The target is the bacterial biopolymer transporter Tol.

Target sequence: MQTPKSKVFWLAGVEVATGKGIRYPIQRQHWSVHFNLSPDGKRFAGDGGGPRSVAAPGNGQWIYLFTPRGRELQVEKLVDLRNHDYRLEPNVTFTPDGKWVVFRSNMHGGSHVYAVEVAPAP

Starting minibinder sequence: MSRIEKRIRRGRRLGEKSGFYPIRFRSLEEAEEFFERVGMDPEEYGAREIYENQKAEDAARAAA

Here is the predicted structure of the unmutated complex.
């Protein structure tokens, strides 16, 4: 029994206009160890996971951007982490202006911090 | 923002290409301030290790 008890992972959110709680289902390949909410509350970043992550097996090794669309999440792959060793957790966060997603990675050998630019929300 | 810049950003959003580089810091203090500004604890997230890795890579490159 190495899989989670639930076959569906939820990302809890609050709809900005109403303040109501919302659960967003996350497909298995997009399960992430860390999530971070953008400063404007409209999008989430996730850092995926490796073969030994809590959500393994089946995790994708990407930095993801999740954008709510109704009760579902549109998923975009921001950074390919295939060469990242997940013993170091990337631990995503948005910059305060929401224009960048910051993460750390050893994908180029030593540990570094990176930023990937994200498009403004539509 | 130019149409070229939008294309570069769109490509980065799709994660298809290496065109991004590690954030570089002029000092350990600058690295620590960056982490604090984005809400990361510098000690927990390894600001010193990251800065020292940058310095070591620069030294190795200069020696080559």
């Amino acid at each position: 029994m190495q899989t989670p008890k639930s076959k569906v992972f939820w990302l809890a959110g609050v709809e900005v206009a109403t303040g109501k709680g919302i659960r967003y289902p996350i497909q298995r390949q997009h399960w992430s160890v860390h999530f971070n909410l953008s400063p404007d509350g409209k999008r989430f970043a996730g850092d995926g996971g490796g073969p030994r992550s809590v959500a393994a097996p089946g995790n994708g090794q990407w930095i993801y951007l999740f954008t709510p669309r109704g009760r579902e999440l549109q998923v975009e792959k921001l950074v390919d982490l295939r060469n990242h060793d997940y013993r170091l957790e990337p631990n995503v966060t948005f910059t305060p202006d929401g224009k960048w997603v910051v993460f750390r990675s050893n994908m180029h050998g030593g540990s570094h911090v990176y930023a990937v630019e994200v498009a403004p929300a539509p | 923002m130019s149409r070229i810049e939008k294309r570069i950003r769109r490509g980065r959003r799709l994660g298809e290409k290496s065109g991004f580089y590690p954030i570089r810091f002029r000092s350990l203090e600058e690295a620590e301030e960056f982490f604090e500004r984005v809400g990361m604890d510098p000690e927990e997230y390894g600001a010193r290790e990251i800065y020292e890795n940058q310095k070591a890579e620069d030294a190795a490159r200069a020696a080559a």

Every structure and every change in binding described here is a computational prediction, unconfirmed by measurement.

Should we worry about what Phe35Tyr/Glu49Ile does to the starting binder?

Result: Yes, binding is predicted to worsen. Binder Phe35, in helix 2, rests against target Val113, while Glu49, in helix 3, has no steady partner. The variant cannot be placed reliably on the target. A hydroxyl may be unwelcome at that nonpolar contact, but either substitution could be responsible. The starting design remains the parent, the best design so far.

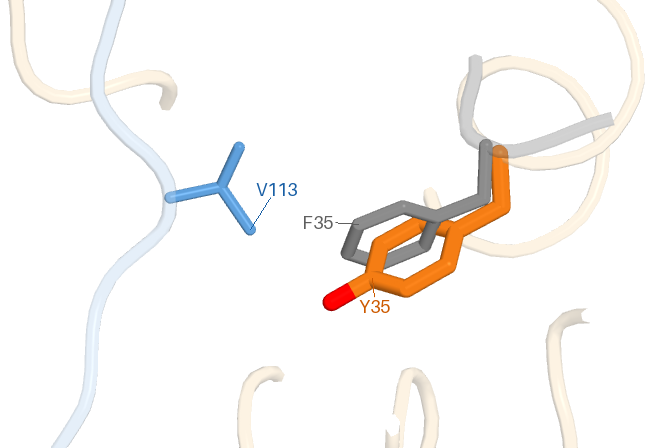
Phe35Tyr beside target Val113, with the old side chain gray, the new one orange and the target blue. These views use one predicted model apiece and draw its polar contacts as dashes; the discussion ignores those that don't recur across predictions.

Would Ile23Thr/Glu49Val make a stronger or a weaker candidate?

Result: Weaker, by prediction. Binder loop residue Ile23 makes a backbone-to-backbone hydrogen bond with target Val113 and lies against Val113 and Tyr114. No dependable binding arrangement emerges for the variant. Threonine may be too polar for this patch, though position 49 changes too.

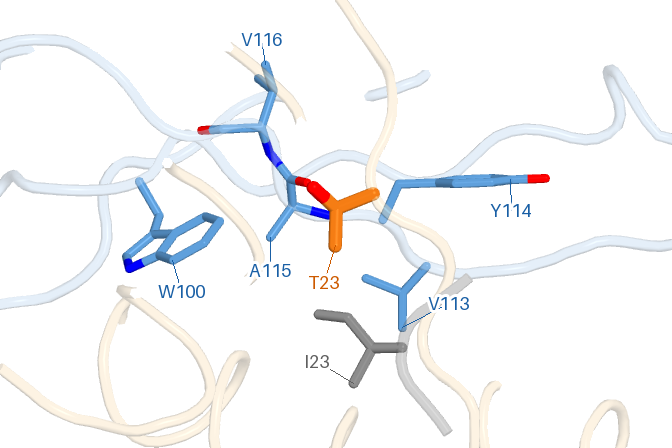
Ile23Thr, overlaid on the parent's pose, near target Val113, Tyr114 and Ala115.

How should Arg13Asn/Ile50Tyr rank against the parent?

Result: Far below it in predicted binding. Binder loop residue Arg13 has no steady contact, whereas Ile50, in helix 3, fits against target Ser111, His112 and Val113. The variant's placement is uncertain, so we can only infer that tyrosine is too bulky there.

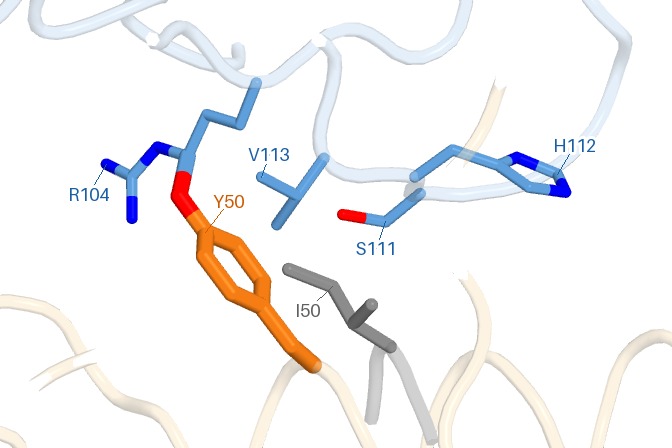
Ile50Tyr with target Arg104, Ser111, His112 and Val113.

Suppose we could order Leu14Phe/Glu57Asp: would it bind better or worse than the parent?

Result: Neither; predicted binding is about the same. Binder loop position 14 lacks a steady contact before and after. In helix 3, the shorter Asp57 preserves the hydrogen bond to target His112. Binder Asn53 gains contact with target Gly110, while binder Arg9 loses its salt bridge to target Glu117. We keep the parent.

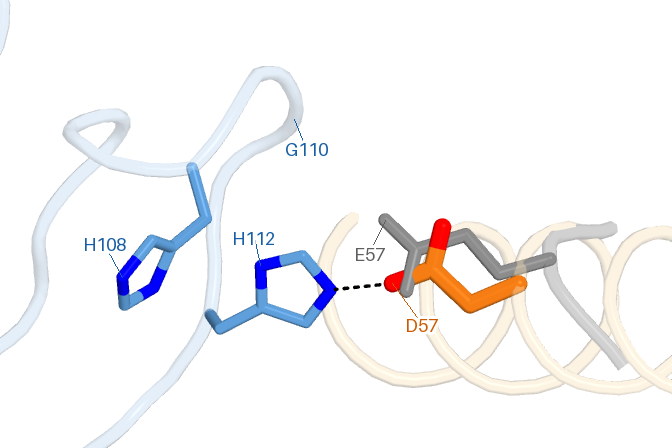
Glu57Asp with target His108, Gly110 and His112.

Is Glu5Leu/Tyr45Ser any cause for concern?

Result: No, it leaves modelled binding about where it was. In binder helix 1, Leu5 brushes target Thr95 and Trp100, where Glu5 has no steady contact. Binder loop residue 45 gives up its packing against target Asn91 but keeps its backbone hydrogen bond to Arg104, which needs no aromatic ring. Neither substitution is retained.

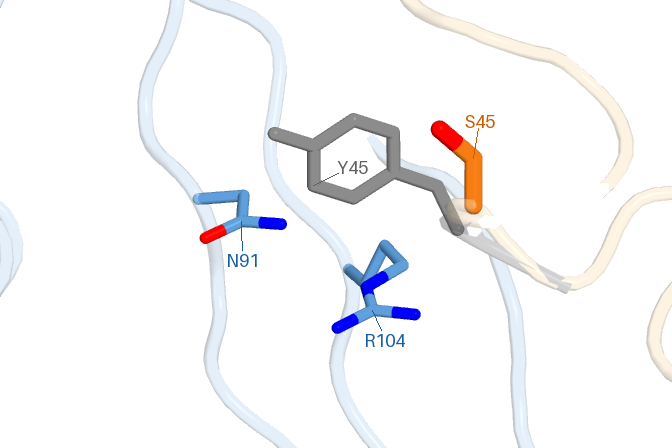
Tyr45Ser with target Asn91 and Arg104.

Is Ile23Val/Ile50Pro a stronger candidate or a weaker one?

Result: Far stronger, by prediction, and it becomes the parent. Binder Val23, smaller but still branched and nonpolar, keeps the backbone bond to target Val113 and the packing against Val113 and Tyr114. Binder Pro50 holds target His112 and Val113 but releases Ser111. Elsewhere, binder Leu14, Phe20 and Glu49 gain contacts with target Tyr114, Phe103 and Ser111, respectively. Smaller side chains may let the surfaces settle together, though neither substitution can take sole credit.

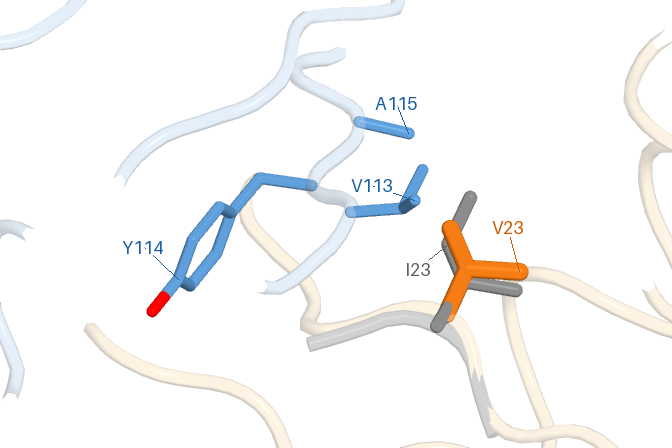
Ile23Val with target Val113, Tyr114 and Ala115.

Where does Tyr21Asp/Met40Trp rank against this new parent?

Result: Level with it in predicted binding. Both are binder loop positions. Tyr21 lies against target Trp100 and pairs backbones with Ala115, whereas Asp21 only grazes Tyr114. Met40 touches just target Thr93; the larger Trp40 hydrogen-bonds to it and also reaches Val102, Phe103, Arg104 and Val113. The binder shifts, and gains may offset losses. The parent stays.

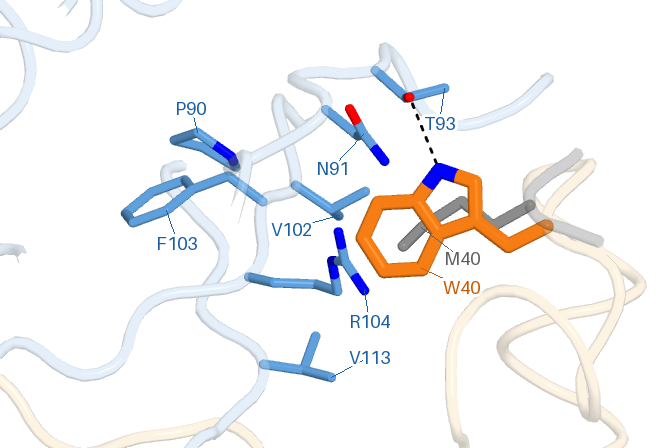
Met40Trp among target residues including Thr93, Val102, Phe103, Arg104 and Val113.

If we ordered Met40Tyr/Asn53Gly, should we expect better or worse binding?

Result: Worse; predicted binding drops sharply. In the parent, Met40 meets target Thr93, and Asn53 hydrogen-bonds to the backbone of target Ser111. The variant has no trustworthy placement. Glycine removes that bonding side chain and may loosen helix 3. Since the previous trial accommodates tryptophan at position 40, bulk alone seems an unlikely explanation.

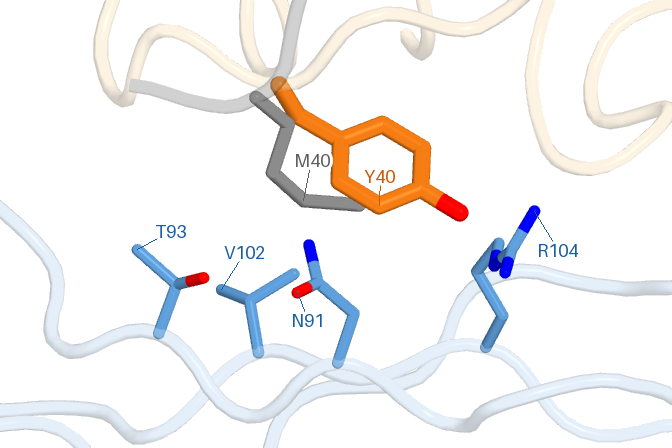
Met40Tyr, overlaid on the parent's pose, with target Asn91, Thr93, Val102 and Arg104.

Need we worry about Met40Leu/Pro50Ile?

Result: No, binding is predicted to improve, and both substitutions carry forward. Binder Leu40 keeps the contact with target Thr93, and the restored Ile50 regains target Ser111. Binder Tyr45 adds hydrogen bonds to the backbone of target Pro90 and Asn91, plus packing against Phe103. Leucine may seat its loop better, or isoleucine may suit helix 3 better than proline. The parent now differs from the start only by Ile23Val/Met40Leu.

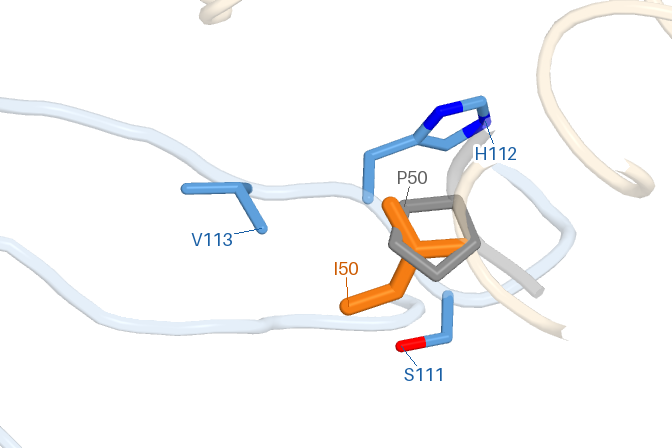
Pro50Ile with target Ser111, His112 and Val113.

Would Glu5Gln/Gln54Asn strengthen or weaken the candidate?

Result: Weaken it greatly, by prediction. Binder Glu5 now leans on target Trp100, despite the nearby negative charge of Asp97. Gln5 removes that repulsion but only skims target Asp97, Lys99 and Trp100. Binder position 54, in helix 3, grazes target His112 either way. Binder Arg9 loses both target Trp100 and its salt bridge to Glu117, suggesting that helix 1 loosens its hold.

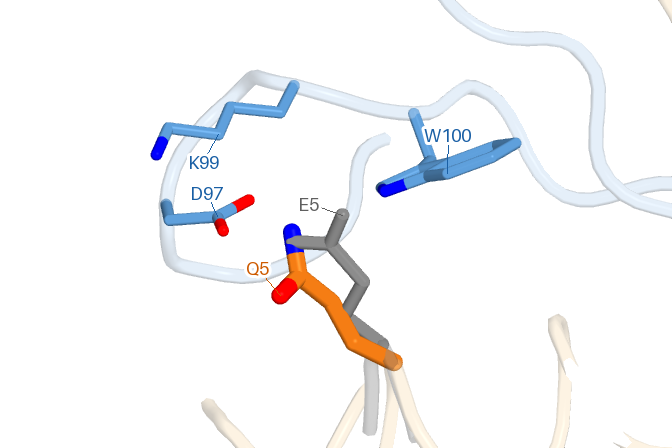
Glu5Gln with target Asp97, Lys99 and Trp100.

Where would you place Phe20Tyr/Asn53Ser relative to the parent?

Result: Above it in predicted binding, so it becomes the parent. Binder loop residue Tyr20 still covers target Val79, Met107, Tyr114 and Val116, though no longer Phe103. Binder Ser53 keeps the contact with target Gly110 and the hydrogen bond to the Ser111 backbone, and now also nestles against Ser111. A compact polar residue may suit this target loop, but the two effects are not separated.

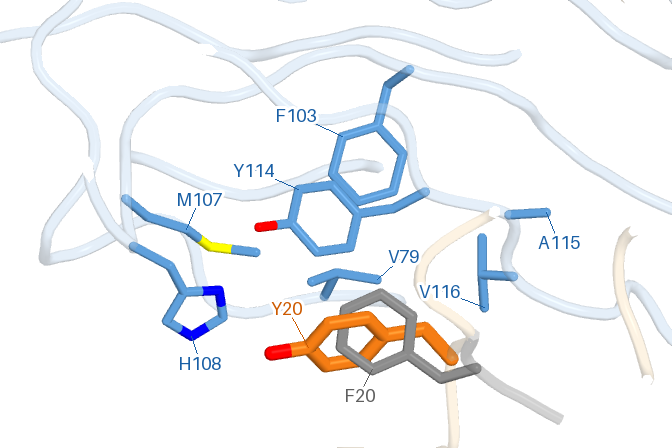
Phe20Tyr among target residues including Val79, Phe103, Met107, Tyr114 and Val116.

Weighing an order for Ser18Asn/Tyr20Phe, do we expect it to bind better or worse?

Result: Much worse, according to the prediction. Binder loop residue 18 loses its faint touch on target Leu78, while Phe20 meets the same target residues as Tyr20. Farther away, binder Glu5 loses target Trp100 and binder Val38 loses target Val102. The local contacts do not explain so large a drop.

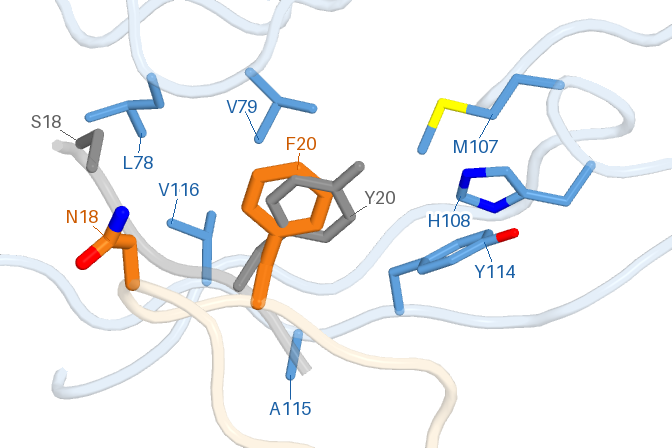
Ser18Asn/Tyr20Phe near target Leu78, Val79, Met107, Tyr114 and Val116.

Should Gly46Ala/Gln54Glu concern us?

Result: Yes, binding is predicted to worsen greatly. Binder loop position 46 grazes target Arg104 before and after, and position 54 loses its light contact with target His112. The binder shifts, its Arg12 gaining a salt bridge to target Glu117 as its Ile4 leaves target Thr95 and Pro96. Perhaps the loop needs glycine's backbone freedom, or position 54 favors glutamine.

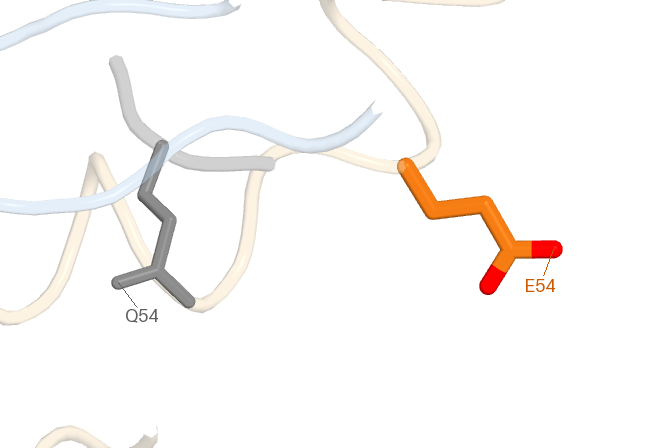
Gln54Glu, with the parent overlaid on the new pose and no target residue near enough to draw.

Does Glu5Val/Leu40Ile give a stronger or a weaker candidate?

Result: Weaker, as modelled. Binder Val5 loses target Trp100, while Ile40 still meets target Thr93. Binder Arg9 again loses target Trp100 and Glu117, and binder Val38 parts from target Val102. As with Gln5, the lost contacts may outweigh any relief from charge repulsion, although isoleucine's different branching could also matter.

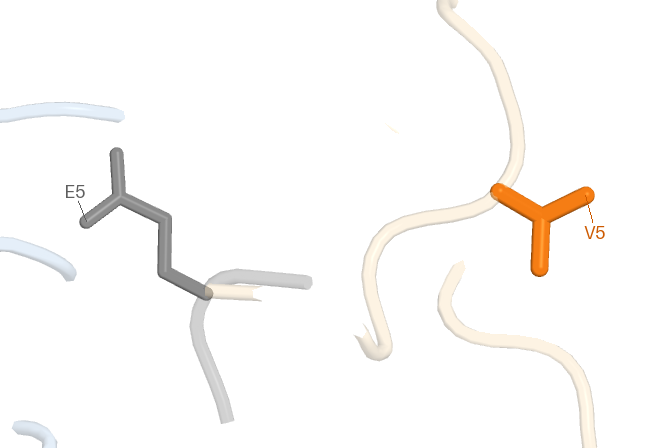
Glu5Val, with the parent overlaid on the new pose and no target residue within drawing range.

How does Ile4Gly/Leu40Met rank beside the parent?

Result: Far below it in computed binding. Binder Ile4, in helix 1, sits against target Thr95 and Pro96, and glycine has no side chain to replace it. Binder Met40 merely brushes target Asn91 instead of resting on Thr93. Binder Glu5, Arg9 and Val38 also lose contacts. Both substitutions plausibly contribute.

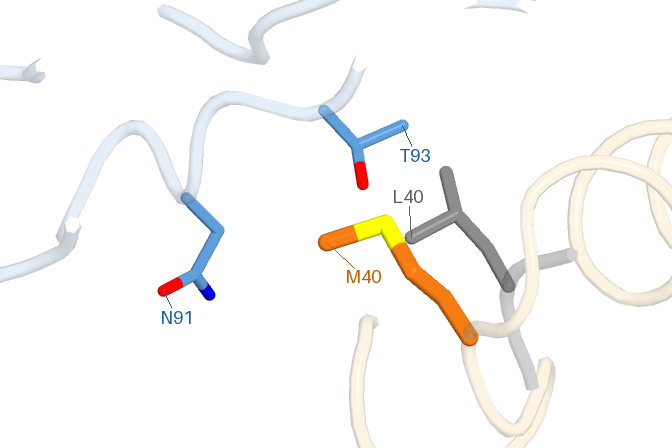
Leu40Met with target Asn91 and Thr93.

Would ordering Leu40Glu/Glu57Asp get us a better or a worse binder?

Result: Neither; binding is expected to stay about the same. Binder Glu40 still lies against target Thr93 and adds a hydrogen bond to it, which may offset the cost of placing a charge there. Binder position 57 trades packing against target His112 for a hydrogen bond. The parent is unchanged.

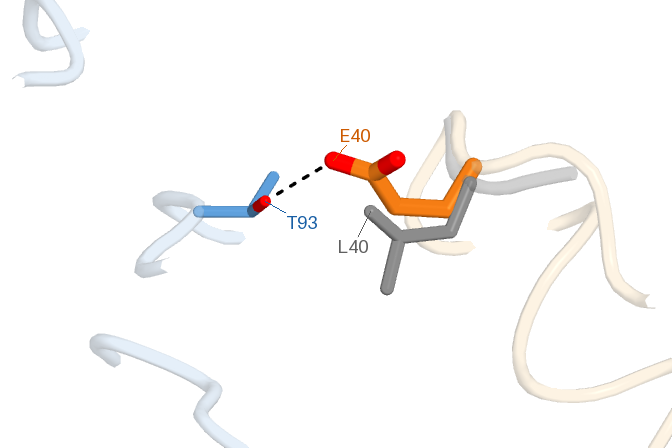
Leu40Glu with target Thr93.

Is there reason to worry about Leu14Phe/Tyr45Gly?

Result: Yes, predicted binding falls. Binder position 14 loses only a glancing contact with target His108. Binder Gly45 keeps its backbone bond to target Arg104, but forfeits tyrosine's other hydrogen bonds and its packing against Asn91, Phe103, Arg104 and Val113. Leu14Phe appears in an earlier neutral pair, so suspicion falls on glycine. Ser45 may be tolerated in the starting design because the ring does less there.

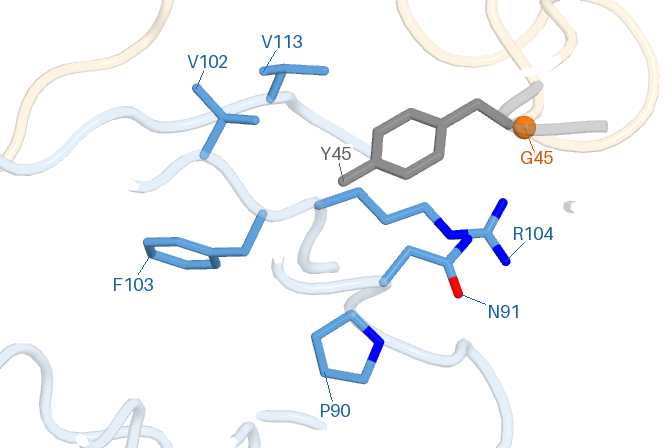
Tyr45Gly with target Pro90, Asn91, Val102, Phe103, Arg104 and Val113.

The best design overall carries Phe20Tyr/Ile23Val/Met40Leu/Asn53Ser and is predicted to bind far better than the start, with a confidently modelled interface.

Final sequence: MSRIEKRIRRGRRLGEKSGYYPVRFRSLEEAEEFFERVGLDPEEYGAREIYESQKAEDAARAAA

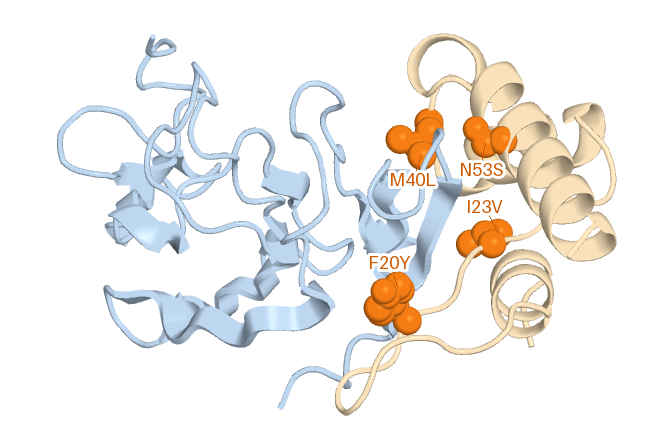
The final complex, with the target pale blue, the binder pale orange and side chains that differ from the start as orange spheres.

What, then, does this target want from a binder? The predictions favor nonpolar cover for its strands, together with backbone pairing from binder Tyr21 and Val23 to target Ala115 and Val113. They favor an aromatic residue at binder position 20, a small branched nonpolar one at 23, and Phe35 and Ile50 around target Val113. At the target's loops, they favor binder Tyr45 for packing and hydrogen bonds, and a compact polar residue at 53. Helix 1 adds a further hold through Ile4, Glu5, Ile8 and Arg9, around target Pro96, Trp100 and Glu117. Binder position 40 does well with leucine but admits some variety, and 57 accepts either acidic residue.

Because the substitutions come in pairs, warnings about single positions remain inferences. Still, the predictions lean against added polarity at binder positions 23 and 35, a large ring at 50, glycine at 4, 45 or 53, and changes to Ser18, Gly46 or Gln54. They also discourage removing Glu5's charge at the price of its packing.